# Side-chain replacements in a minibinder against NusA

The target was the transcription termination/antitermination protein NusA from Bacteroidota.

Target sequence: MRELRNENIDVISFTANPQLYIQRALSPAKISSIRLNEEDRKAEVFLHPDEVSLAIGKGGMNIRLASMLTGYSIDVYRDIEPGEEDIYLDEFSDEIDEWVIEALKDLGLGTAKAVLNAPQHVLDQADLEDSTLQHVLDVLRAEFED

Starting binder sequence: SRTVSFLHNLPDGRSVLVRIRIDEDNPFEVEVESAEVIDPNGTSSPADPRIEVEDDDKVVITVSFDGEDLAAIVIDKNGKFRFVPLR

Modelled complex:
């Protein structure tokens, strides 16, 4: 998109998707997710811990300016708690057969948390035997249990 | 009922946007108002949402585009939301 003044794209992005407006107002902080309550005009913004200070700004000034600009009350949260970092499935090749890892990756499940959080009907598409799937889940759960 | 919307940024530069309406007294009464994929250039395309109730414990909204499942939103019986990136 040239100069970001393409009227059609800019209008669609901001009028239909206030999340994109909020994301732009918090630039250059990289945002993982935004949850909006449209009736209350409240936004919960989730960022990697390394990005939180950038989004908030010195003395909270950046987040306040973003709230004023967008019209949303913006709260910032870390999207990864300490000890909740994700892990690529490829790192489990010594515990999980590679063909199983590839089957899961073919479904778009390339990380441990993606597999652990996947709905059952998505996991069923991998065509894994129940015992194989249970082994995978046990290996992945053990990595995040304290 | 309340309208809740979600944006999730995928590692490949695409974004998934979903707007849903939820009954405040019954979180299993969920309606998808819209679902979109935004490519890295900012172009929006409609996505294909599917709603399923699993194990009578949760509602799963799977968002697909061109036959590819990109993300899921899981809502438990208490109304707690969780994103599941599928790409």
């Amino acid at each position: 998109m040239r100069e970001l003044r393409n009227e059609n794209i800019d209008v669609i992005s901001f009028t239909a998707n206030p999340q994109l407006y909020i994301q732009r107002a918090l630039s250059p902080a990289k945002i993982s997710s935004i949850r909006l309550n449209e009736e209350d005009r409240k936004a919960e913004v989730f960022l990697h811990p390394d990005e939180v200070s950038l989004a908030i700004g010195k003395g909270g000034m950046n987040i306040r300016l973003a709230s004023m600009l967008t019209g949303y009350s913006i709260d910032v949260y870390r999207d990864i708690e300490p000890g909740e970092e994700d892990i690529y499935l490829d790192e489990f090749s010594d515990e999980i057969d590679e063909w199983v890892i590839e089957a899961l990756k073919d479904l778009g499940l390339g990380t441990a948390k993606a597999v652990l959080n996947a709905p059952q009907h998505v996991l069923d598409q991998a065509d894994l035997e129940d015992s194989t799937l249970q082994h995978v889940l046990d290996v992945l759960r053990a990595e995040f249990e304290d | 009922s309340r309208t809740v919307s979600f944006l999730h940024n995928l590692p490949d530069g695409r974004s998934v946007l979903v707007r849903i309406r939820i009954d405040e007294d019954n979180p299993f009464e969920v309606e998808v108002e819209s679902a979109e994929v935004i490519d890295p250039n900012g172009t929006s395309s409609p996505a294909d949402p599917r709603i399923e109730v699993e194990d009578d414990d949760k509602v799963v909204i799977t968002v697909s585009f061109d036959g590819e499942d990109l993300a899921a939103i899981v809502i438990d019986k208490n109304g707690k939301f969780r994103f599941v990136p599928l790409r």

Every structure and binding outcome described here was computed, not measured.

## L86V

The first mutant made L86V in the starting design, which served as the initial template. This loop leucine only grazed target Leu107, Gly108 and Leu109.

L86V had essentially no effect on predicted binding. Valine made no lasting contact, and the binder shifted, losing the hydrogen bonds from its Thr3 and Ser5 to target Glu38. The leucine had probably contributed little. The template was unchanged.

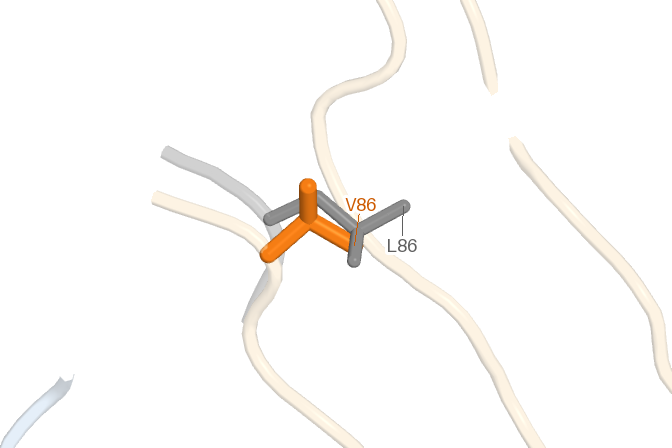
L86V, with no target residue near enough to draw; close-ups show old side chains in gray, new ones in orange and target residues in blue. Only one of the repeated predictions is pictured each time, with dashes for its possible hydrogen bonds; the text follows the consensus of the predictions, so the two can differ.

## L7N, R82H and R87S

This mutant combined L7N, R82H and R87S. Leu7, on the binder's first strand, lay against target Gln19, Leu20, Gln23 and Ile34. Binder Arg82 brushed target Asn117, and binder Arg87 skimmed target residues 106 to 108.

The variant's predicted affinity decreased sharply, and it was dropped. Asn7 kept the backbone hydrogen bond to target Ile34 but packed only against Gln19. New contacts, including a hydrogen bond from His82 to target Asn117, did not compensate. Lost hydrophobic packing at position 7 was the likeliest cause, though the replacements were not separated.

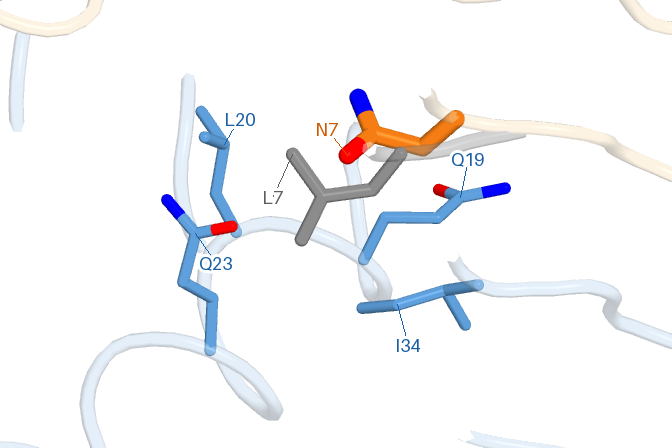
L7N beside target Gln19, Leu20, Gln23 and Ile34.

## R50K

R50K exchanged one positive side chain for another on the binder's fifth strand, where arginine just reached target His121.

With R50K, affinity was predicted to stay put. Lysine had no stable target partner, suggesting a peripheral position, and the template remained.

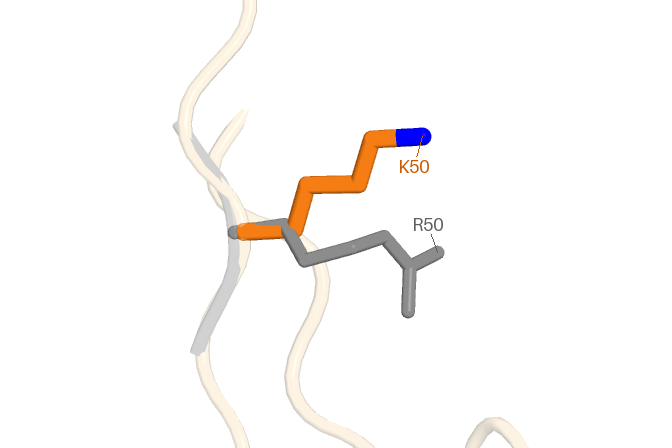
R50K, with no target residue close enough to show.

## L17F, R19E and E54I

Next came L17F, R19E and E54I. On the binder's second strand, Leu17 rested on target Asn17 and Arg19 formed a salt bridge with target Glu38. Binder Glu54 touched target Pro119 and hydrogen-bonded to His121 and the Gln120 backbone.

So altered, the binder was predicted to bind far less readily, and the template stood. No reliable pose emerged, so new contacts could not be read. Putting a negative charge opposite target Glu38 may have hurt, as may the extra bulk or the removal of a hydrogen-bonding group.

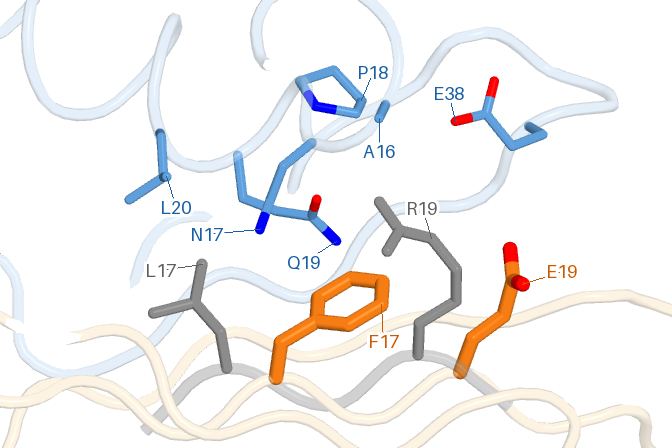
L17F and R19E with target residues 16 to 20 and Glu38.

## T3G, L7S and N9T

T3G, L7S and N9T all fell on the binder's first strand. Thr3 hydrogen-bonded to target Glu38 and Glu39, Leu7 covered the patch around target Leu20, and Asn9 bonded to target Gln23 and the backbone of Ile31 and Ser32.

Together they greatly weakened predicted binding and were discarded. The binder could not be placed with confidence. Plausibly, glycine loosened the strand while the shorter side chains gave up packing and hydrogen bonds.

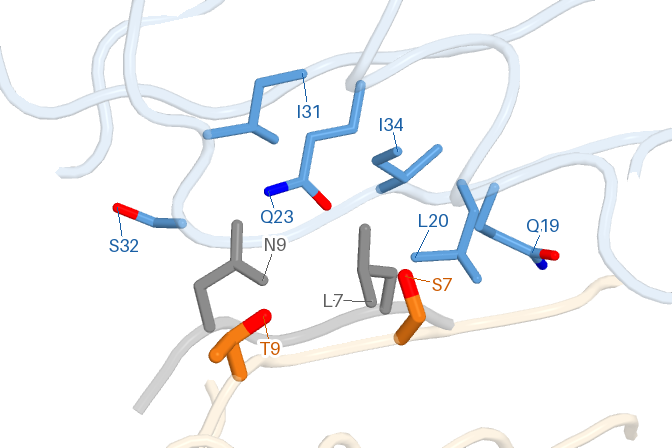
L7S and N9T with target Gln19, Leu20, Gln23, Ile31, Ser32 and Ile34.

## L7F

L7F put an aromatic ring where the binder's leucine met target Gln19, Leu20 and Gln23 on a helix and Ile34 on a strand.

The L7F variant's computed affinity increased, and it became the template. Phe7 kept all those partners and the backbone bond to target Ile34, although the pose moved and binder Ser5 lost its bond to target Glu38. The larger hydrophobic side chain probably filled the space between helix and strand better.

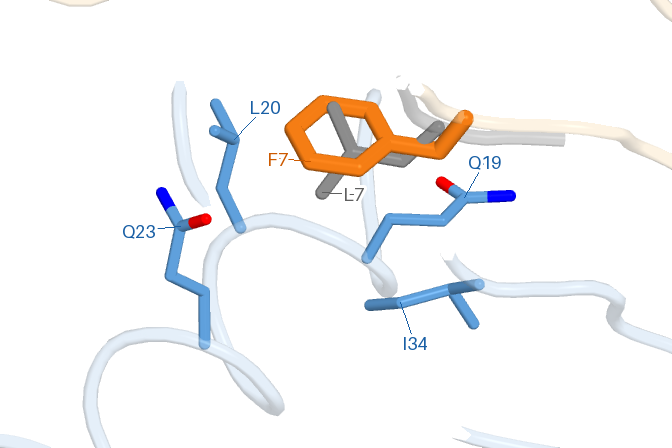
L7F against target Gln19, Leu20, Gln23 and Ile34.

## S5E, L17F and F81Y

This mutant carried S5E, L17F and F81Y. Binder Ser5 hydrogen-bonded to target Gln19 and the Leu36 backbone, and binder Leu17 now leaned on that same glutamine. Phe81, on the binder's eighth strand, sat against target Ser33, Arg35 and Phe46.

With these replacements, affinity was expected to fall steeply, so none was kept. Without a trustworthy pose, the cause stayed uncertain. Each side chain grew, which made crowding plausible. Both mutants containing L17F had fared badly, but neither isolated it.

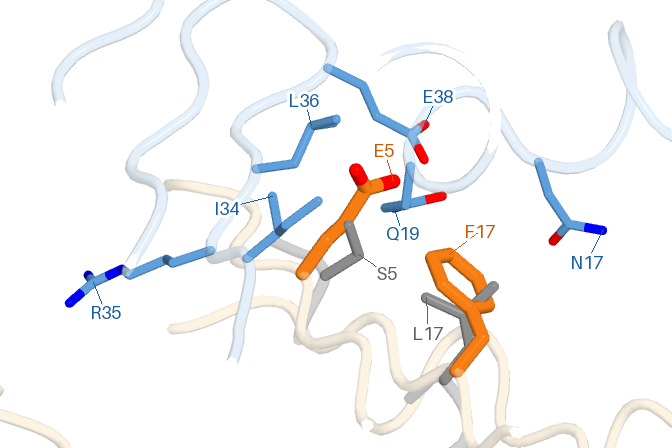
S5E and L17F overlaid on the template's pose, with target Asn17, Gln19, Leu36 and Glu38 among the residues drawn.

## S5T

S5T added a methyl group to the first-strand serine that bonded to target Gln19 and paired with the Leu36 backbone.

The modelled binder now bound less readily, and serine stayed. Thr5 preserved the backbone pairing, packed against target Leu36 and hydrogen-bonded to Glu38 instead of Gln19. Meanwhile, binder Phe7 lost contact with target Leu20. The branched side chain may have nudged the strand away from its better fit.

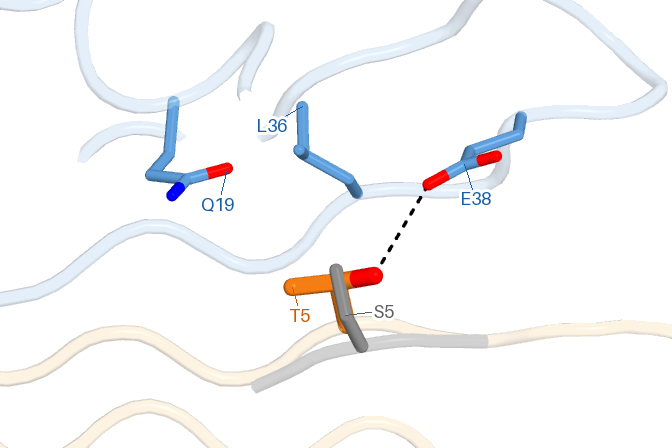
S5T with target Gln19, Leu36 and Glu38.

## T3A, F7A and F83H

T3A, F7A and F83H came together. The backbone of binder Thr3 bonded to target Glu39, Phe7 occupied the patch by target Leu20 and Ile34, and Phe83 lightly touched target Ser33.

The trio severely weakened predicted binding and was set aside. No dependable pose was found. Cutting Phe7 back to a methyl group was the natural suspect, given the other results there, but it was not tested alone.

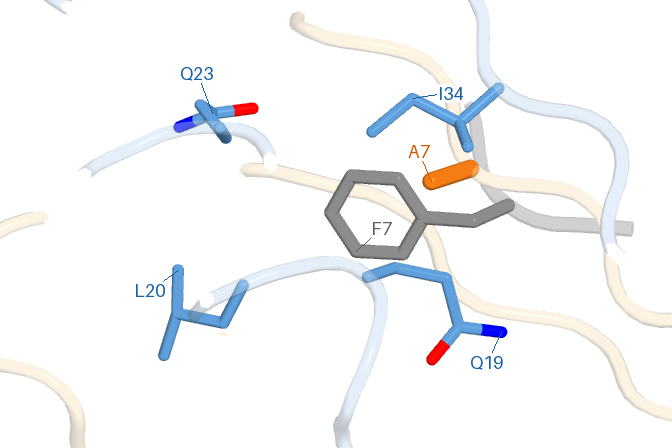
F7A with target Gln19, Leu20, Gln23 and Ile34.

## S5D, F6E and H8T

S5D, F6E and H8T changed the middle of the binder's first strand. Ser5 bonded to target Gln19 and Leu36, Phe6 lay along target Arg35, and His8 hydrogen-bonded to target Ser33 and the Ser32 backbone.

This variant's predicted affinity decreased, leaving the template in place. Asp5 retained serine's bonds and Glu6 added a salt bridge to target Arg35, but Thr8 merely packed against target Ser33. Binder Thr3 and Arg19 also lost their links to target Glu39 and Glu38, respectively. The lost polar contacts apparently outweighed the new charge pair.

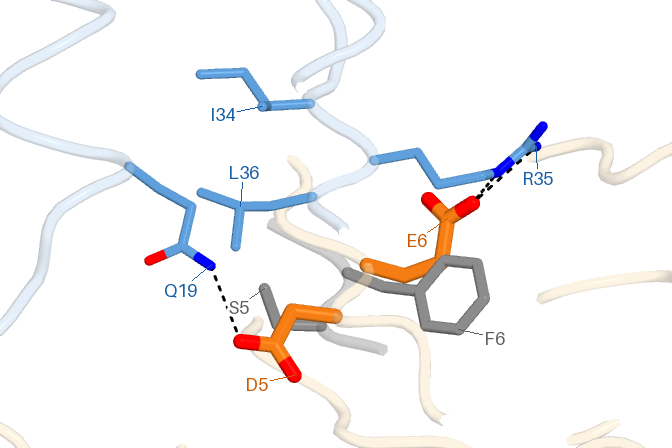
S5D and F6E with target Gln19, Ile34, Arg35 and Leu36.

## N9V

N9V replaced the binder asparagine that hydrogen-bonded to target Gln23 and the backbone of Ile31 and Ser32.

After N9V, affinity was expected to hold steady, and the template was retained. Only the backbone pairing with target Ser32 survived. Either the side-chain bonds were worth little, or valine's preference for strands offset their loss.

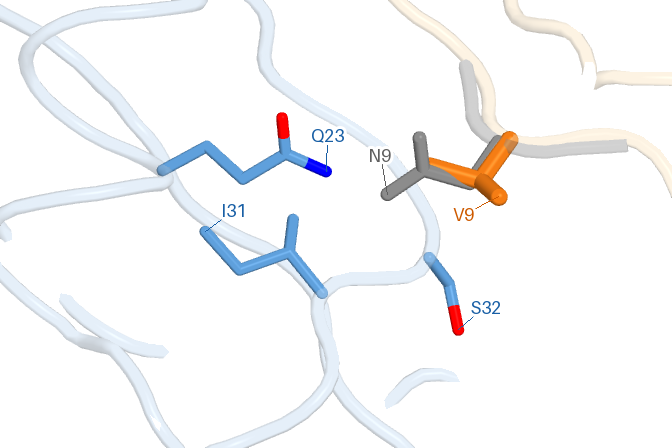
N9V with target Gln23, Ile31 and Ser32.

## T3V, V4E and G42D

This mutant introduced T3V, V4E and G42D. Binder Thr3 bonded through its backbone to target Glu39, Val4 rested against target Arg35, and Gly42, on the fourth strand, grazed target Ser13.

The binder was now predicted to bind more readily, and all three entered the template. Glu4 formed a salt bridge with target Arg35, Asp42 reached target Leu20, and Val3 only brushed target Leu36 and Asn37. Binder Arg2 lost its salt bridge to target Asp40 and came near the like-charged Arg35. The new charge pair and packing may have outweighed that cost, though no single replacement could be credited.

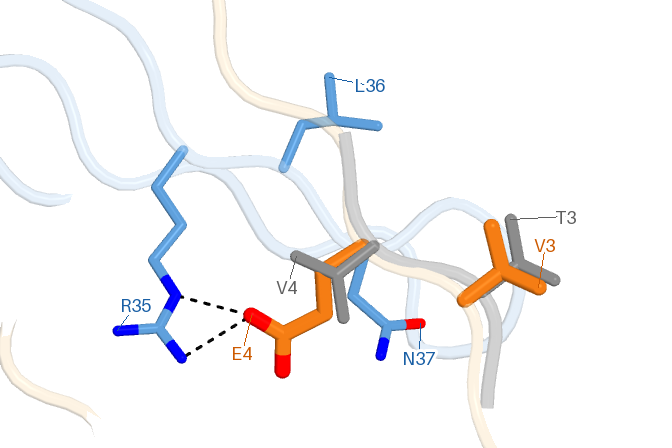
T3V and V4E with target Arg35, Leu36 and Asn37.

## K80R

K80R altered a lysine on the binder's eighth strand that scarcely reached target Arg35.

K80R made no appreciable difference to computed binding and was not adopted at this step. Arginine made the same marginal contact, so it seemed to add nothing.

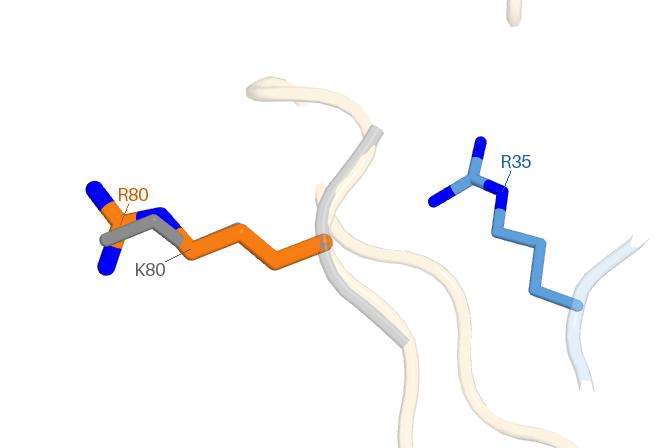
K80R near target Arg35.

## P49A

P49A removed a proline from the binder's fifth strand, where it had no persistent target contact.

The P49A variant's predicted affinity was maintained, as was the template. The pose moved, but alanine found no partner either, suggesting that this site mattered little to the interface.

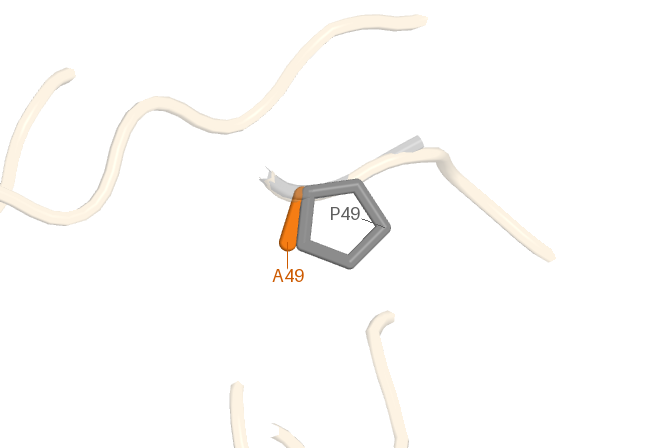
P49A, with no target residue within drawing distance.

## L17I

L17I moved the branch point of the binder side chain lying against target Asn17 and Gln19.

Given L17I, affinity was predicted to stay about level, so the template did not change. Isoleucine kept both contacts, probably because its size and hydrophobicity matched leucine's. Binder Arg19 gained a bond to the backbone of target Ala16, while binder Asp42 left target Leu20.

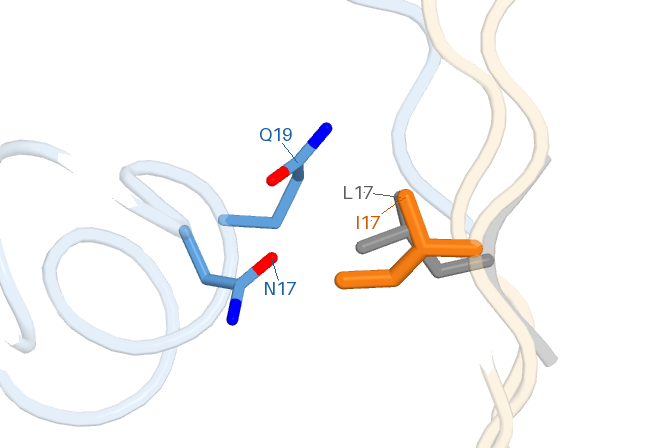
L17I with target Asn17 and Gln19.

## L17I, V32P and K80R

Here L17I and K80R were joined by V32P. Binder Leu17 contacted target Asn17 and Gln19, Lys80 skimmed target Arg35, and Val32, on the third strand, had no regular target partner.

Carrying all three, the modelled binder bound more readily and became the template. Arg80 now formed a salt bridge with target Glu91, Ile17 barely met its former partners, and Pro32 stayed off the interface. Binder Phe83 stopped packing against target Ser33. Since L17I and K80R had each been neutral alone, proline may have adjusted the fold to bring Arg80 into reach, but V32P was never tested by itself.

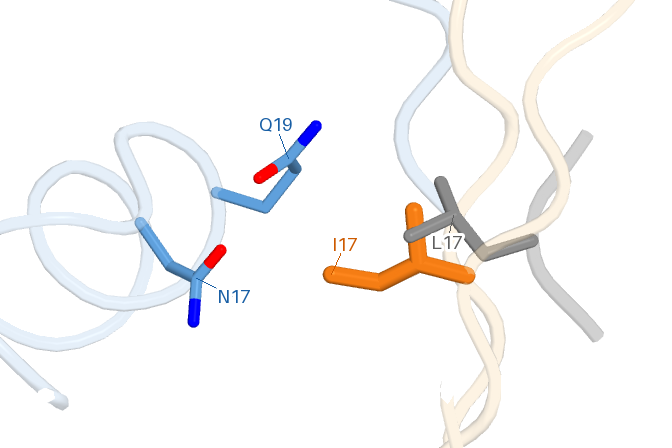
L17I in the triple mutant, with target Asn17 and Gln19.

## H8Y, E29V and I51V

This mutant made H8Y, E29V and I51V. Binder His8 hydrogen-bonded to target Ser32 and Ser33, whereas Glu29, in a binder loop, and Ile51, on the fifth strand, had no steady contacts with the target.

The set weakened predicted binding and was rejected. Tyr8 only grazed the two serines, and binder Phe81 lost target Ser33, although binder Ile17 and Phe83 regained packing. As in the mutant containing H8T, losing histidine's hydrogen bonds was the likely, though unisolated, cause.

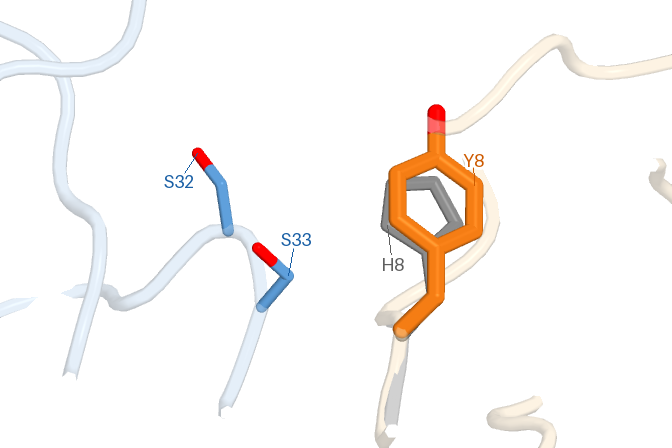
H8Y with target Ser32 and Ser33.

## The final design

The best design was the template reached with L17I, V32P and K80R, which also carried L7F, T3V, V4E and G42D. It was predicted to bind far better than the starting binder, with a confidently modelled interface.

Final sequence: SRVESFFHNLPDGRSVIVRIRIDEDNPFEVEPESAEVIDPNDTSSPADPRIEVEDDDKVVITVSFDGEDLAAIVIDKNGRFRFVPLR

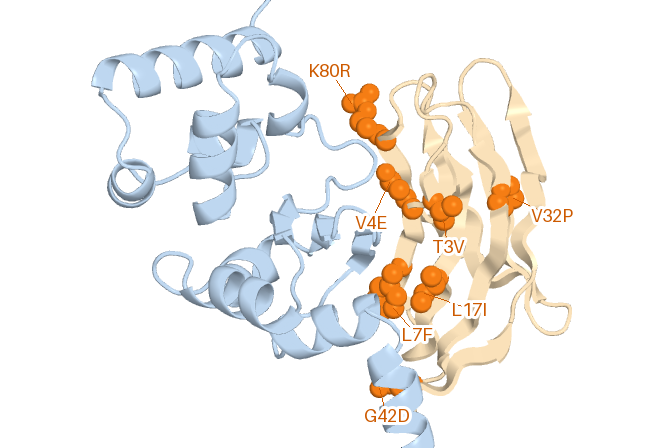
The final complex, with the target in pale blue, the binder in pale orange and side chains that differ from the start as orange spheres.

## What NusA wanted from a binder

The predictions favored a first strand paired, backbone to backbone, with target Ser32, Ile34 and Leu36. Binder position 7 did best with a large hydrophobic side chain, phenylalanine over leucine, against target Gln19, Leu20, Gln23 and Ile34. Nearby, they favored a small serine at position 5 and a hydrogen-bonding histidine at 8, while position 9 accepted asparagine or valine.

Target Arg35 was met by an acid at binder position 4 and the rings of binder Phe6 and Phe81, the latter also covering target Ser33 and Phe46. Binder Ile38 and Asp42 lay against target Leu20 and Phe14, respectively, and binder Arg80 paired with target Glu91. Support for Glu4, Asp42 and Arg80 came only from combined replacements.

The predictions disfavored threonine at binder position 5. On the weaker evidence of combined mutants, they also argued against small or polar residues at 7, acids at 5 or 19, replacing His8, and phenylalanine at 17. Single replacements at the fringe of the interface changed little.